# Reading the interface between GldH and a minibinder

Target, the gliding motility lipoprotein GldH from Sphingobacteriaceae: MGIKWTTLLGIFLMTSGALSCTDTAVLDQNVAITDRAWRYEDQPQLTAHITDITRPYNIYLNLRHTPGYKYSNVFILLHQRLPNGRDTTERFELELAEPDGRWLGRSTGSVYTHQQLIKEAIRLPDTGNYVFTLEQNMRENPLLEITDVGIRIEPAE

Starting minibinder, 63 residues: MKRYDGYSSRVLENGEVSEEELEELVAEYEELIRENAGSRDARRYRRWYEAFKSELERRRRKR

Structure prediction before any mutation:
Amino acid sequence: MGIKWTTLLGIFLMTSGALSCTDTAVLDQNVAITDRAWRYEDQPQLTAHITDITRPYNIYLNLRHTPGYKYSNVFILLHQRLPNGRDTTERFELELAEPDGRWLGRSTGSVYTHQQLIKEAIRLPDTGNYVFTLEQNMRENPLLEITDVGIRIEPAE
Amino acid sequence: MKRYDGYSSRVLENGEVSEEELEELVAEYEELIRENAGSRDARRYRRWYEAFKSELERRRRKR
Repeated sequence: MGIKWTTLLGIFLMTSGALSCTDTAVLDQNVAITDRAWRYEDQPQLTAHITDITRPYNIYLNLRHTPGYKYSNVFILLHQRLPNGRDTTERFELELAEPDGRWLGRSTGSVYTHQQLIKEAIRLPDTGNYVFTLEQNMRENPLLEITDVGIRIEPAE
Repeated sequence: MKRYDGYSSRVLENGEVSEEELEELVAEYEELIRENAGSRDARRYRRWYEAFKSELERRRRKR
């Protein structure tokens, strides 16, 4: 009797906790940058598989860098191939630090992690595969001390 | 495709941003402040504007 009661209580608490921790992202992925040196020709690709176009989405750029990253900003080109084969390209500037040098990202071990909203509550035109290609858009090449780049896509609601 | 320079306090202090580029940054951030008045970003743009303007004024005093 006592073992059954404690087991039921423990199961209930664990299942309630699990339900509150689910991630709704359809993509949240990073690609490591070789030698922490992001070259123009190194253009990581990430694919989102979209099955629901009845809801809006938020899109984030992911970026991780060492404390040795030289600048407070970074320009990134986002190339996107739609399911119908159409291509688009957009440029984004990410602010990574305040003027006093304080990093805006989350410090985790040896790197700072950024996840910055670039498109809010947008409607996607079709179901299917969306291929995102990330290109560094700085005059410095290779761009030193970038460790990872990526994309997060989640329902906006 | 056009490529862009980075900036930071160290880059400014080291003279890696020309006076002409710095004038362009001041003008650009002045416009960003106006365009984003009342938004959460306006404070950040103002801090950068003040940093760029301060450095430009520092260089002009040395001339």

The site on GldH combines strands bearing hydrophobic Phe75 and Leu77, basic Arg91, and acidic Glu93 and Glu95 with loops around Ser72, Pro99 and Arg139. The binder meets it with a long N-terminal loop and two helices. Every structure and every effect on binding described here is computed, not measured.

Each round mutates the incumbent, the best binder so far. Residues numbered 70 and above always belong to the target; lower numbers are the binder's unless stated otherwise.

## Round 1

In the binder's loop, Tyr4 rests on target Phe75 and Arg91, while Ser8 contacts Lys70 and Tyr71. What do Tyr4→Leu and Ser8→Asp do?

Prediction: The pair is expected to hurt, and the incumbent stays. No reliable pose emerges, so contacts cannot explain why.

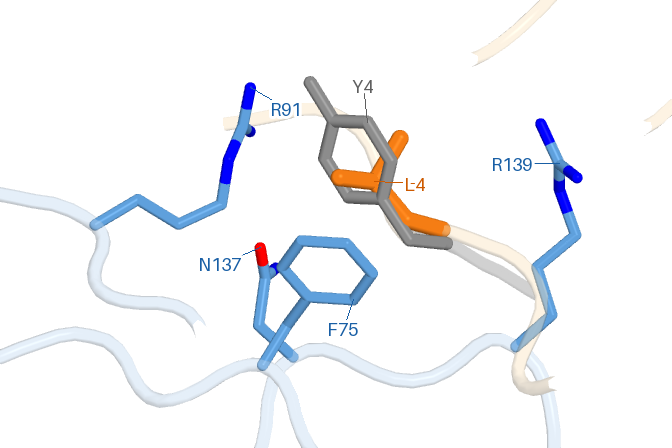
Tyr4→Leu, with the old side chain gray, the new one orange, and target Phe75, Arg91, Asn137 and Arg139 blue. Throughout, dashed lines are the polar contacts of just the one model drawn; the text goes by what most predictions agree on, which may be fewer bonds.

## Round 2

Tyr29 in helix 1 grazes target Glu93 and Glu95, and Arg44 in helix 2 forms a salt bridge with Glu95. How do Tyr29→Phe and Arg44→Gln fare?

Prediction: They are predicted to diminish binding greatly, leaving the binder's placement uncertain. Removing a hydroxyl and a positive charge may deprive the acidic patch of partners.

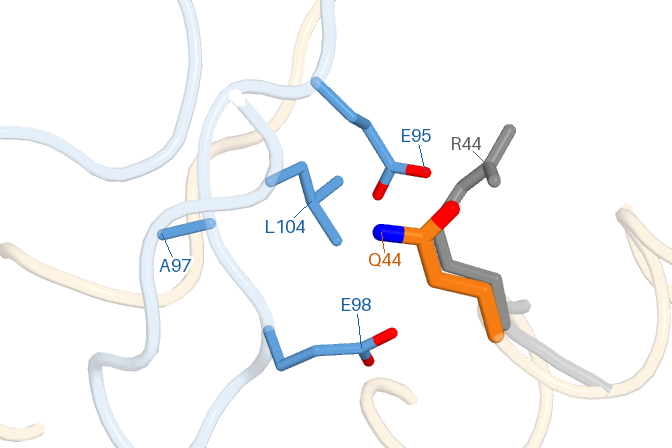
Arg44→Gln, overlaid on the incumbent's pose, with target Glu95 and Glu98.

## Round 3

Loop residue Tyr7 contacts target Ser72 and Asn73 and hydrogen-bonds to Glu93; Arg47 in helix 2 pairs with Glu98. What follows from Tyr7→Phe and Arg47→Gln?

Prediction: Affinity is expected to fall sharply. The complex cannot be modelled with confidence, but losing polar links to both glutamates is a plausible cause.

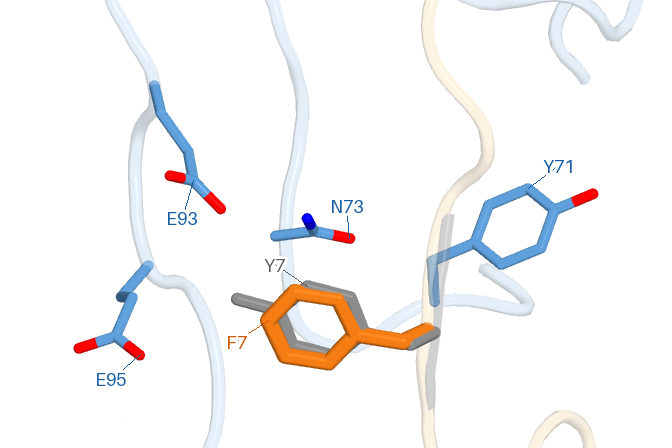
Tyr7→Phe with target Asn73, Glu93 and Glu95.

## Round 4

Tyr4 lies against target Phe75 and Arg91, and loop residue Glu16 forms a salt bridge with Lys70. What about Tyr4→Arg and Glu16→Lys?

Prediction: These mutations are predicted to be harmful. Arg4 keeps the packing but brings its charge close to Arg91, and Lys16 finds no steady partner. Repulsion and the lost bridge probably contribute.

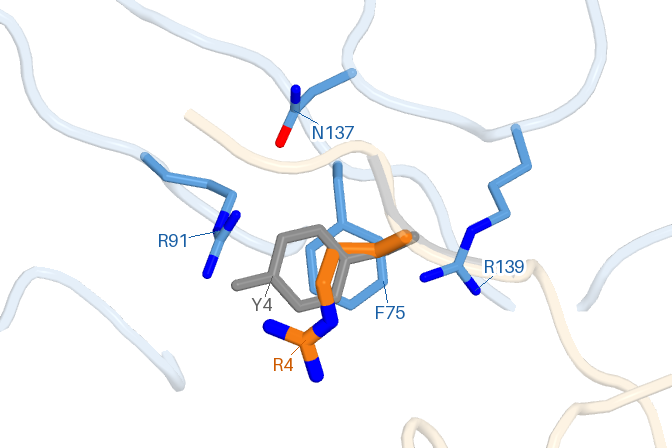
Tyr4→Arg with target Phe75 and Arg91.

## Round 5

In the loop, Lys2 bonds through its backbone to target Asn137. Arg3 pairs with Glu135 and lies against target Tyr40 and Asn137 through Arg139. Do Lys2→Glu and Arg3→Gly help or hurt?

Prediction: They are expected to hurt. Glu2 keeps the backbone bond, but Gly3 only brushes the target, suggesting that arginine's reach and charge are missed.

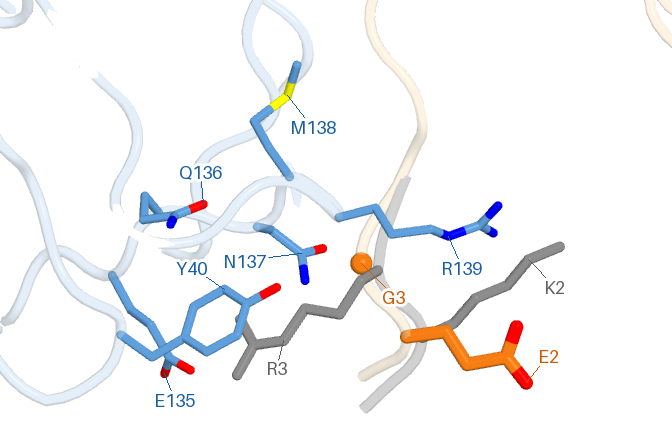
Arg3→Gly and Lys2→Glu with target Tyr40, Glu135 and Asn137.

## Round 6

Met1, at the loop's start, touches target Leu77. Trp48 in helix 2 covers Ser72, Glu98 and Pro99 and hydrogen-bonds to Glu95. What do Met1→Phe and Trp48→Lys do?

Prediction: Together they are predicted to boost binding greatly, and both enter the incumbent. The pose shifts: Phe1 lies on Leu77 and Thr89, while Lys48 forms salt bridges with Glu93 and Glu95. Broader packing and complementary charge seem to outweigh lost hydrogen bonds, including Tyr4's to Arg91 and Tyr7's to Glu93.

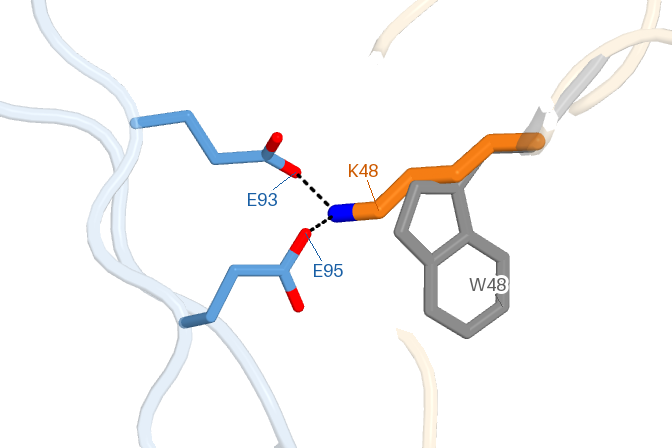
Trp48→Lys, with the old binder overlaid on the new pose, beside target Glu93 and Glu95.

## Round 7

Arg3 still pairs with target Glu135, and Tyr4 rests on Phe75 and Arg91. How do Arg3→Leu and Tyr4→Val fare?

Prediction: They are expected to reduce affinity severely, and no dependable pose results. Leucine cannot replace the salt bridge, and valine may be too short for Tyr4's packing role.

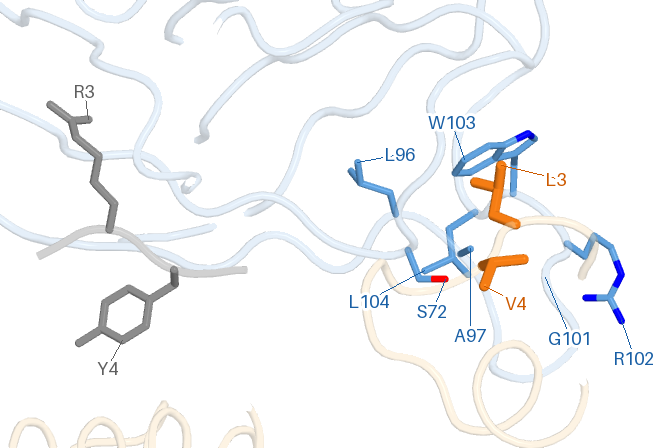
Arg3→Leu and Tyr4→Val, overlaid on the incumbent's pose, with target Ser72, Leu96 and Trp103.

## Round 8

Lys2's backbone bonds to target Arg91 and Asn137, and Leu32 in helix 1 sits on Phe75. What is the effect of Lys2→Glu and Leu32→Pro?

Prediction: The combination is predicted to be very harmful, with the pose unresolved. Proline may disrupt the helix, although Glu2 also appears in the losing pair of round 5.

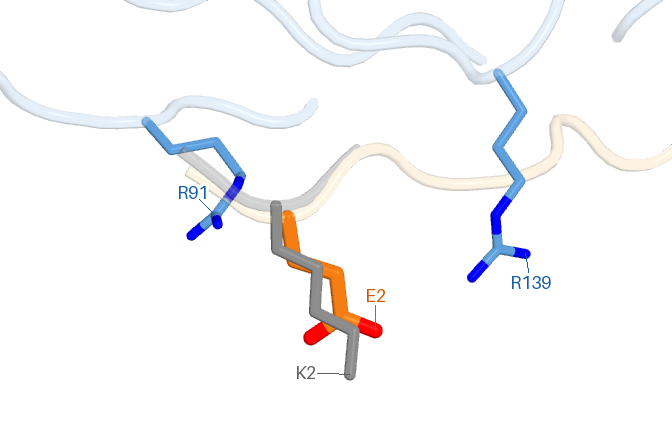
Lys2→Glu with target Arg91 and Arg139.

## Round 9

Arg3 reaches target Glu135, while loop residue Gly6 skims Tyr71, Asn73 and Met138. What happens with Arg3→Tyr and Gly6→Ile?

Prediction: Binding is predicted to diminish steeply. No trustworthy pose is found; the lost charge may matter, as may bulk where glycine lets the loop bend.

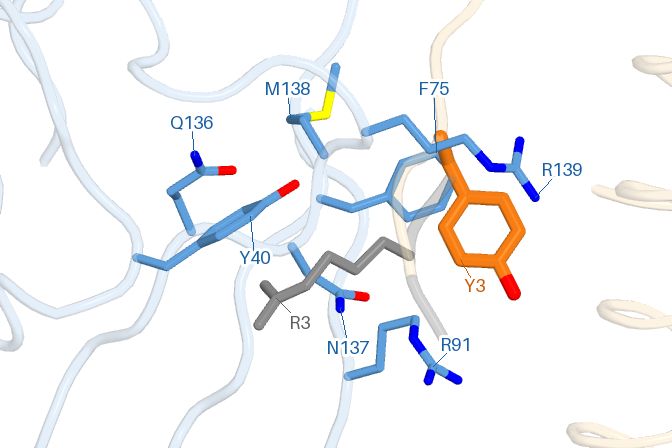
Arg3→Tyr, overlaid on the incumbent's pose, with target Tyr40, Asn137 and Arg139.

## Round 10

Loop residues Arg10 and Glu13 make only glancing contact around target Pro99. What do Arg10→Pro and Glu13→Arg bring?

Prediction: They are expected to hurt badly. Yet Pro10 meets Gly101, and Arg13 touches Asp100 and bonds to Pro99's backbone. These added contacts do not explain the result.

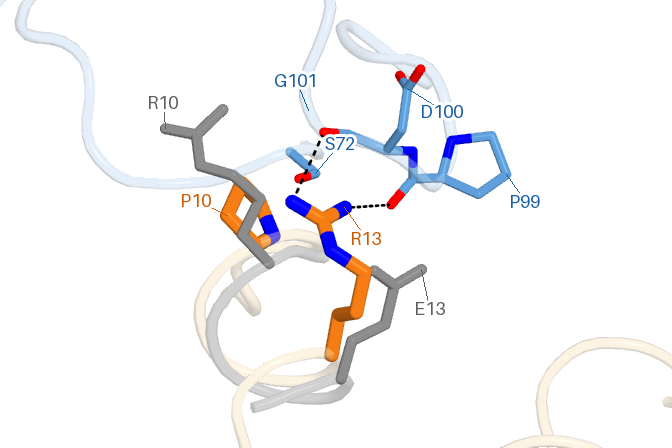
Arg10→Pro and Glu13→Arg with target Pro99, Asp100 and Gly101.

## Round 11

Tyr4 lies on target Phe75 and Arg91 and bonds backbone to backbone with Asn137 and Arg139. Arg10 grazes Pro99 through Gly101. How do Tyr4→Leu and Arg10→Ser fare?

Prediction: They are expected to enhance affinity, and both are carried forward. Leu4 preserves those contacts, Ser10 has no steady partner, and Phe1 gains Arg91, though Glu28 loses a salt bridge to Arg139. Unlike in round 1, Tyr4 has no hydrogen bond to Arg91 to lose, which may make leucine acceptable; the accompanying mutation also differs.

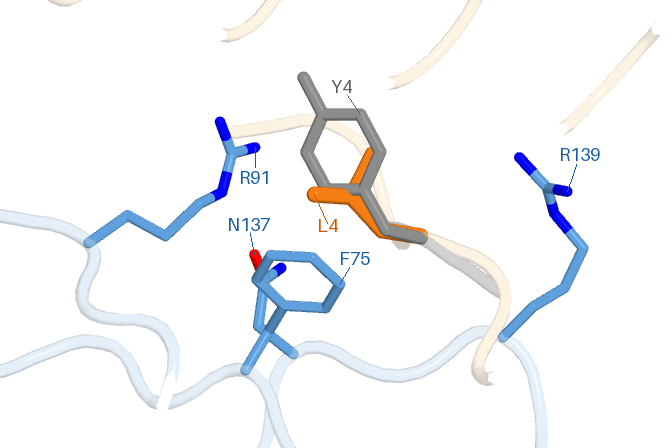
Tyr4→Leu with target Phe75, Arg91, Asn137 and Arg139.

## Round 12

Tyr7 nestles against target Ser72 and Asn73, and Glu35 in helix 1 forms a salt bridge with Arg91. What follows from Tyr7→Met and Glu35→Tyr?

Prediction: This pair is predicted to be highly harmful. Met7 keeps the backbone bonds without the ring's packing, Tyr35 makes no lasting contact, and Tyr29 loses its hydrogen bond to Asn73. The losses probably add up.

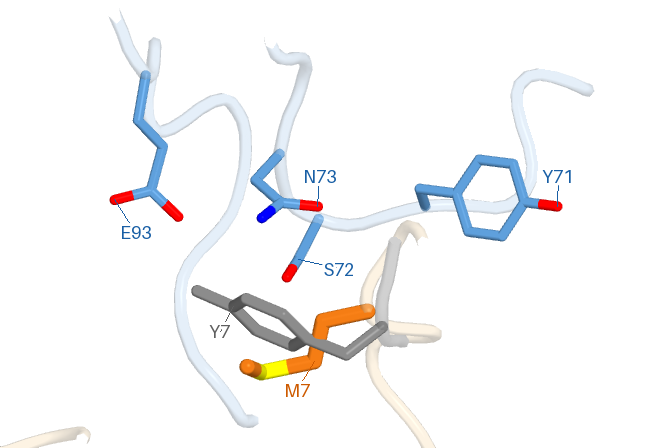
Tyr7→Met with target Ser72 and Asn73.

## Round 13

In the loop, Ser8 brushes target Lys70 and Ser72, and Ser9's backbone bonds to Ser72. What about Ser8→Asp and Ser9→Ala?

Prediction: They are predicted to be helpful and join the incumbent. Ala9 trades the Ser72 bond for packing against Asp100, Asp8 stays peripheral, and Arg44 loses its bridge to Glu95. The new packing may contribute, but the contacts offer no clear explanation.

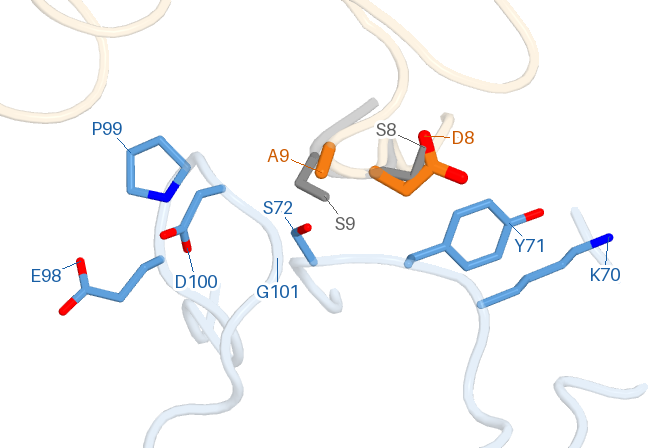
Ser9→Ala and Ser8→Asp with target Lys70, Ser72 and Asp100.

## Round 14

Phe1 spans target Leu77, Thr89 and Arg91, while Leu4 touches Phe75 and Arg91. Do Phe1→Gln and Leu4→Ala help or hurt?

Prediction: They are expected to hurt greatly. Gln1 retains only Leu77, and Ala4 keeps Phe75 and its backbone bonds but loses Arg91. Reduced hydrophobic coverage of the strands is the likely cost.

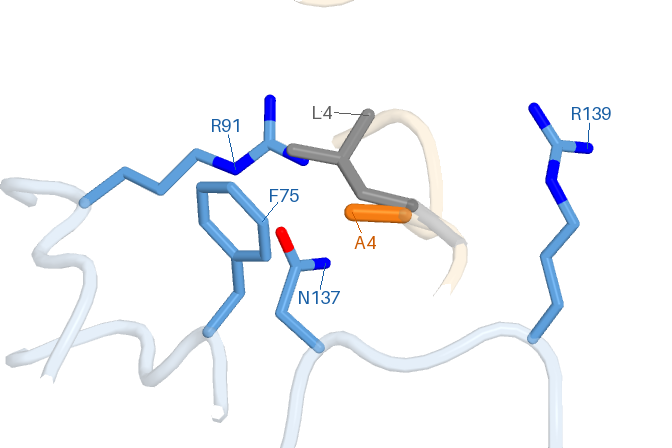
Leu4→Ala with target Phe75 and Arg91.

## Round 15

With Phe1 on target Leu77, Thr89 and Arg91, and Tyr7 against Ser72 and Asn73, what do Phe1→Gln and Tyr7→His do?

Prediction: A large reduction in affinity is expected. Gln1 hydrogen-bonds to Arg91 and His7 to Ser72, but both pack less widely. The new bonds apparently cannot replace that packing.

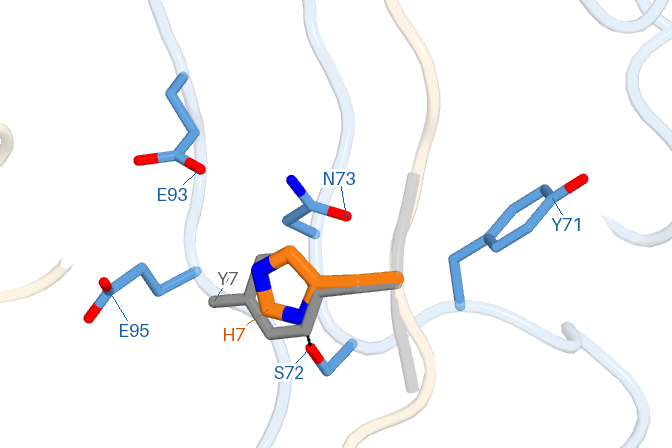
Tyr7→His with target Ser72, Asn73 and Glu93.

## Round 16

Tyr7 contacts target Ser72 and Asn73, and Asp8 skims Lys70 through Ser72. How do Tyr7→Phe and Asp8→Ser fare?

Prediction: They are predicted to diminish binding. Both positions keep their contacts, while Arg3 loses Met138, Ala9 swaps Asp100 for Ser72, and Arg44 regains its Glu95 bridge. These mixed changes leave the cause unclear.

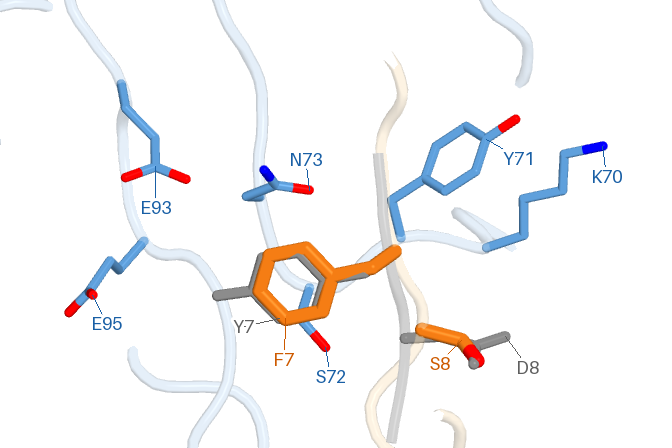
Tyr7→Phe and Asp8→Ser with target Lys70, Ser72 and Asn73.

## Round 17

Tyr7 lies along target Ser72 and Asn73; Arg44 pairs with Glu93 and touches Glu95. What happens with Tyr7→Asn and Arg44→Tyr?

Prediction: The mutations are expected to reduce affinity sharply, and the incumbent stands. The pose is uncertain, possibly because ring packing and a salt bridge are removed together.

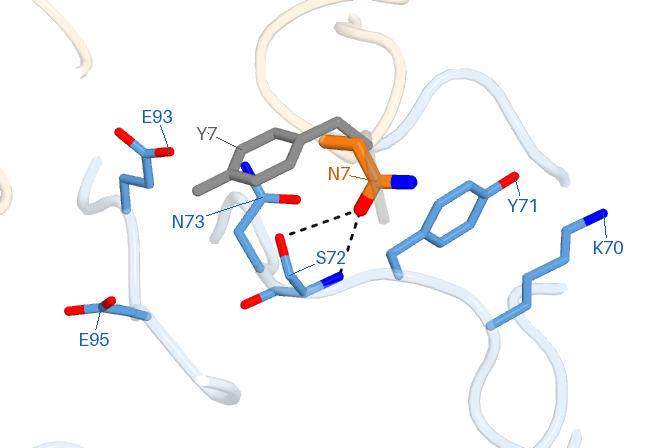
Tyr7→Asn with target Ser72, Asn73 and Glu93.

## What GldH wants from a binder

The best design overall comes from round 13: FKRLDGYDASVLENGEVSEEELEELVAEYEELIRENAGSRDARRYRRKYEAFKSELERRRRKR

It carries Met1→Phe, Tyr4→Leu, Ser8→Asp, Ser9→Ala, Arg10→Ser and Trp48→Lys. Its interface is confidently modelled, and it is predicted to bind far better than the start.

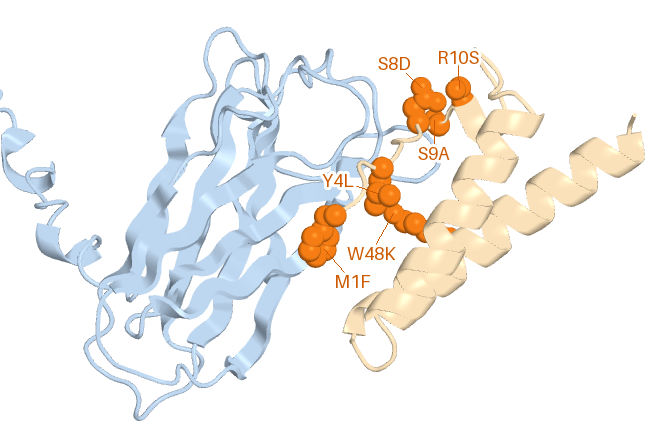
The final complex, target pale blue and binder pale orange, with side chains that differ from the start as orange spheres.

Because mutations come in pairs, individual preferences are inferences. Context matters too: Leu4 and Asp8 lose together in round 1, yet both end up in the best design.

The predictions favor hydrophobic side chains over the target's Leu77 and Phe75, supplied by Phe1, Leu4 and Leu32. They favor Arg3 reaching Glu135 and Tyr7 against Ser72 and Asn73, in a loop anchored by backbone hydrogen bonds. They also favor complementary charges: Arg44 and Lys48 facing Glu93 and Glu95, and Glu35 facing Arg91.

They disfavor replacing Arg3 or Tyr7, a polar glutamine at position 1, very short or positive side chains at position 4, neutral ones at position 44, and proline at position 32 in helix 1.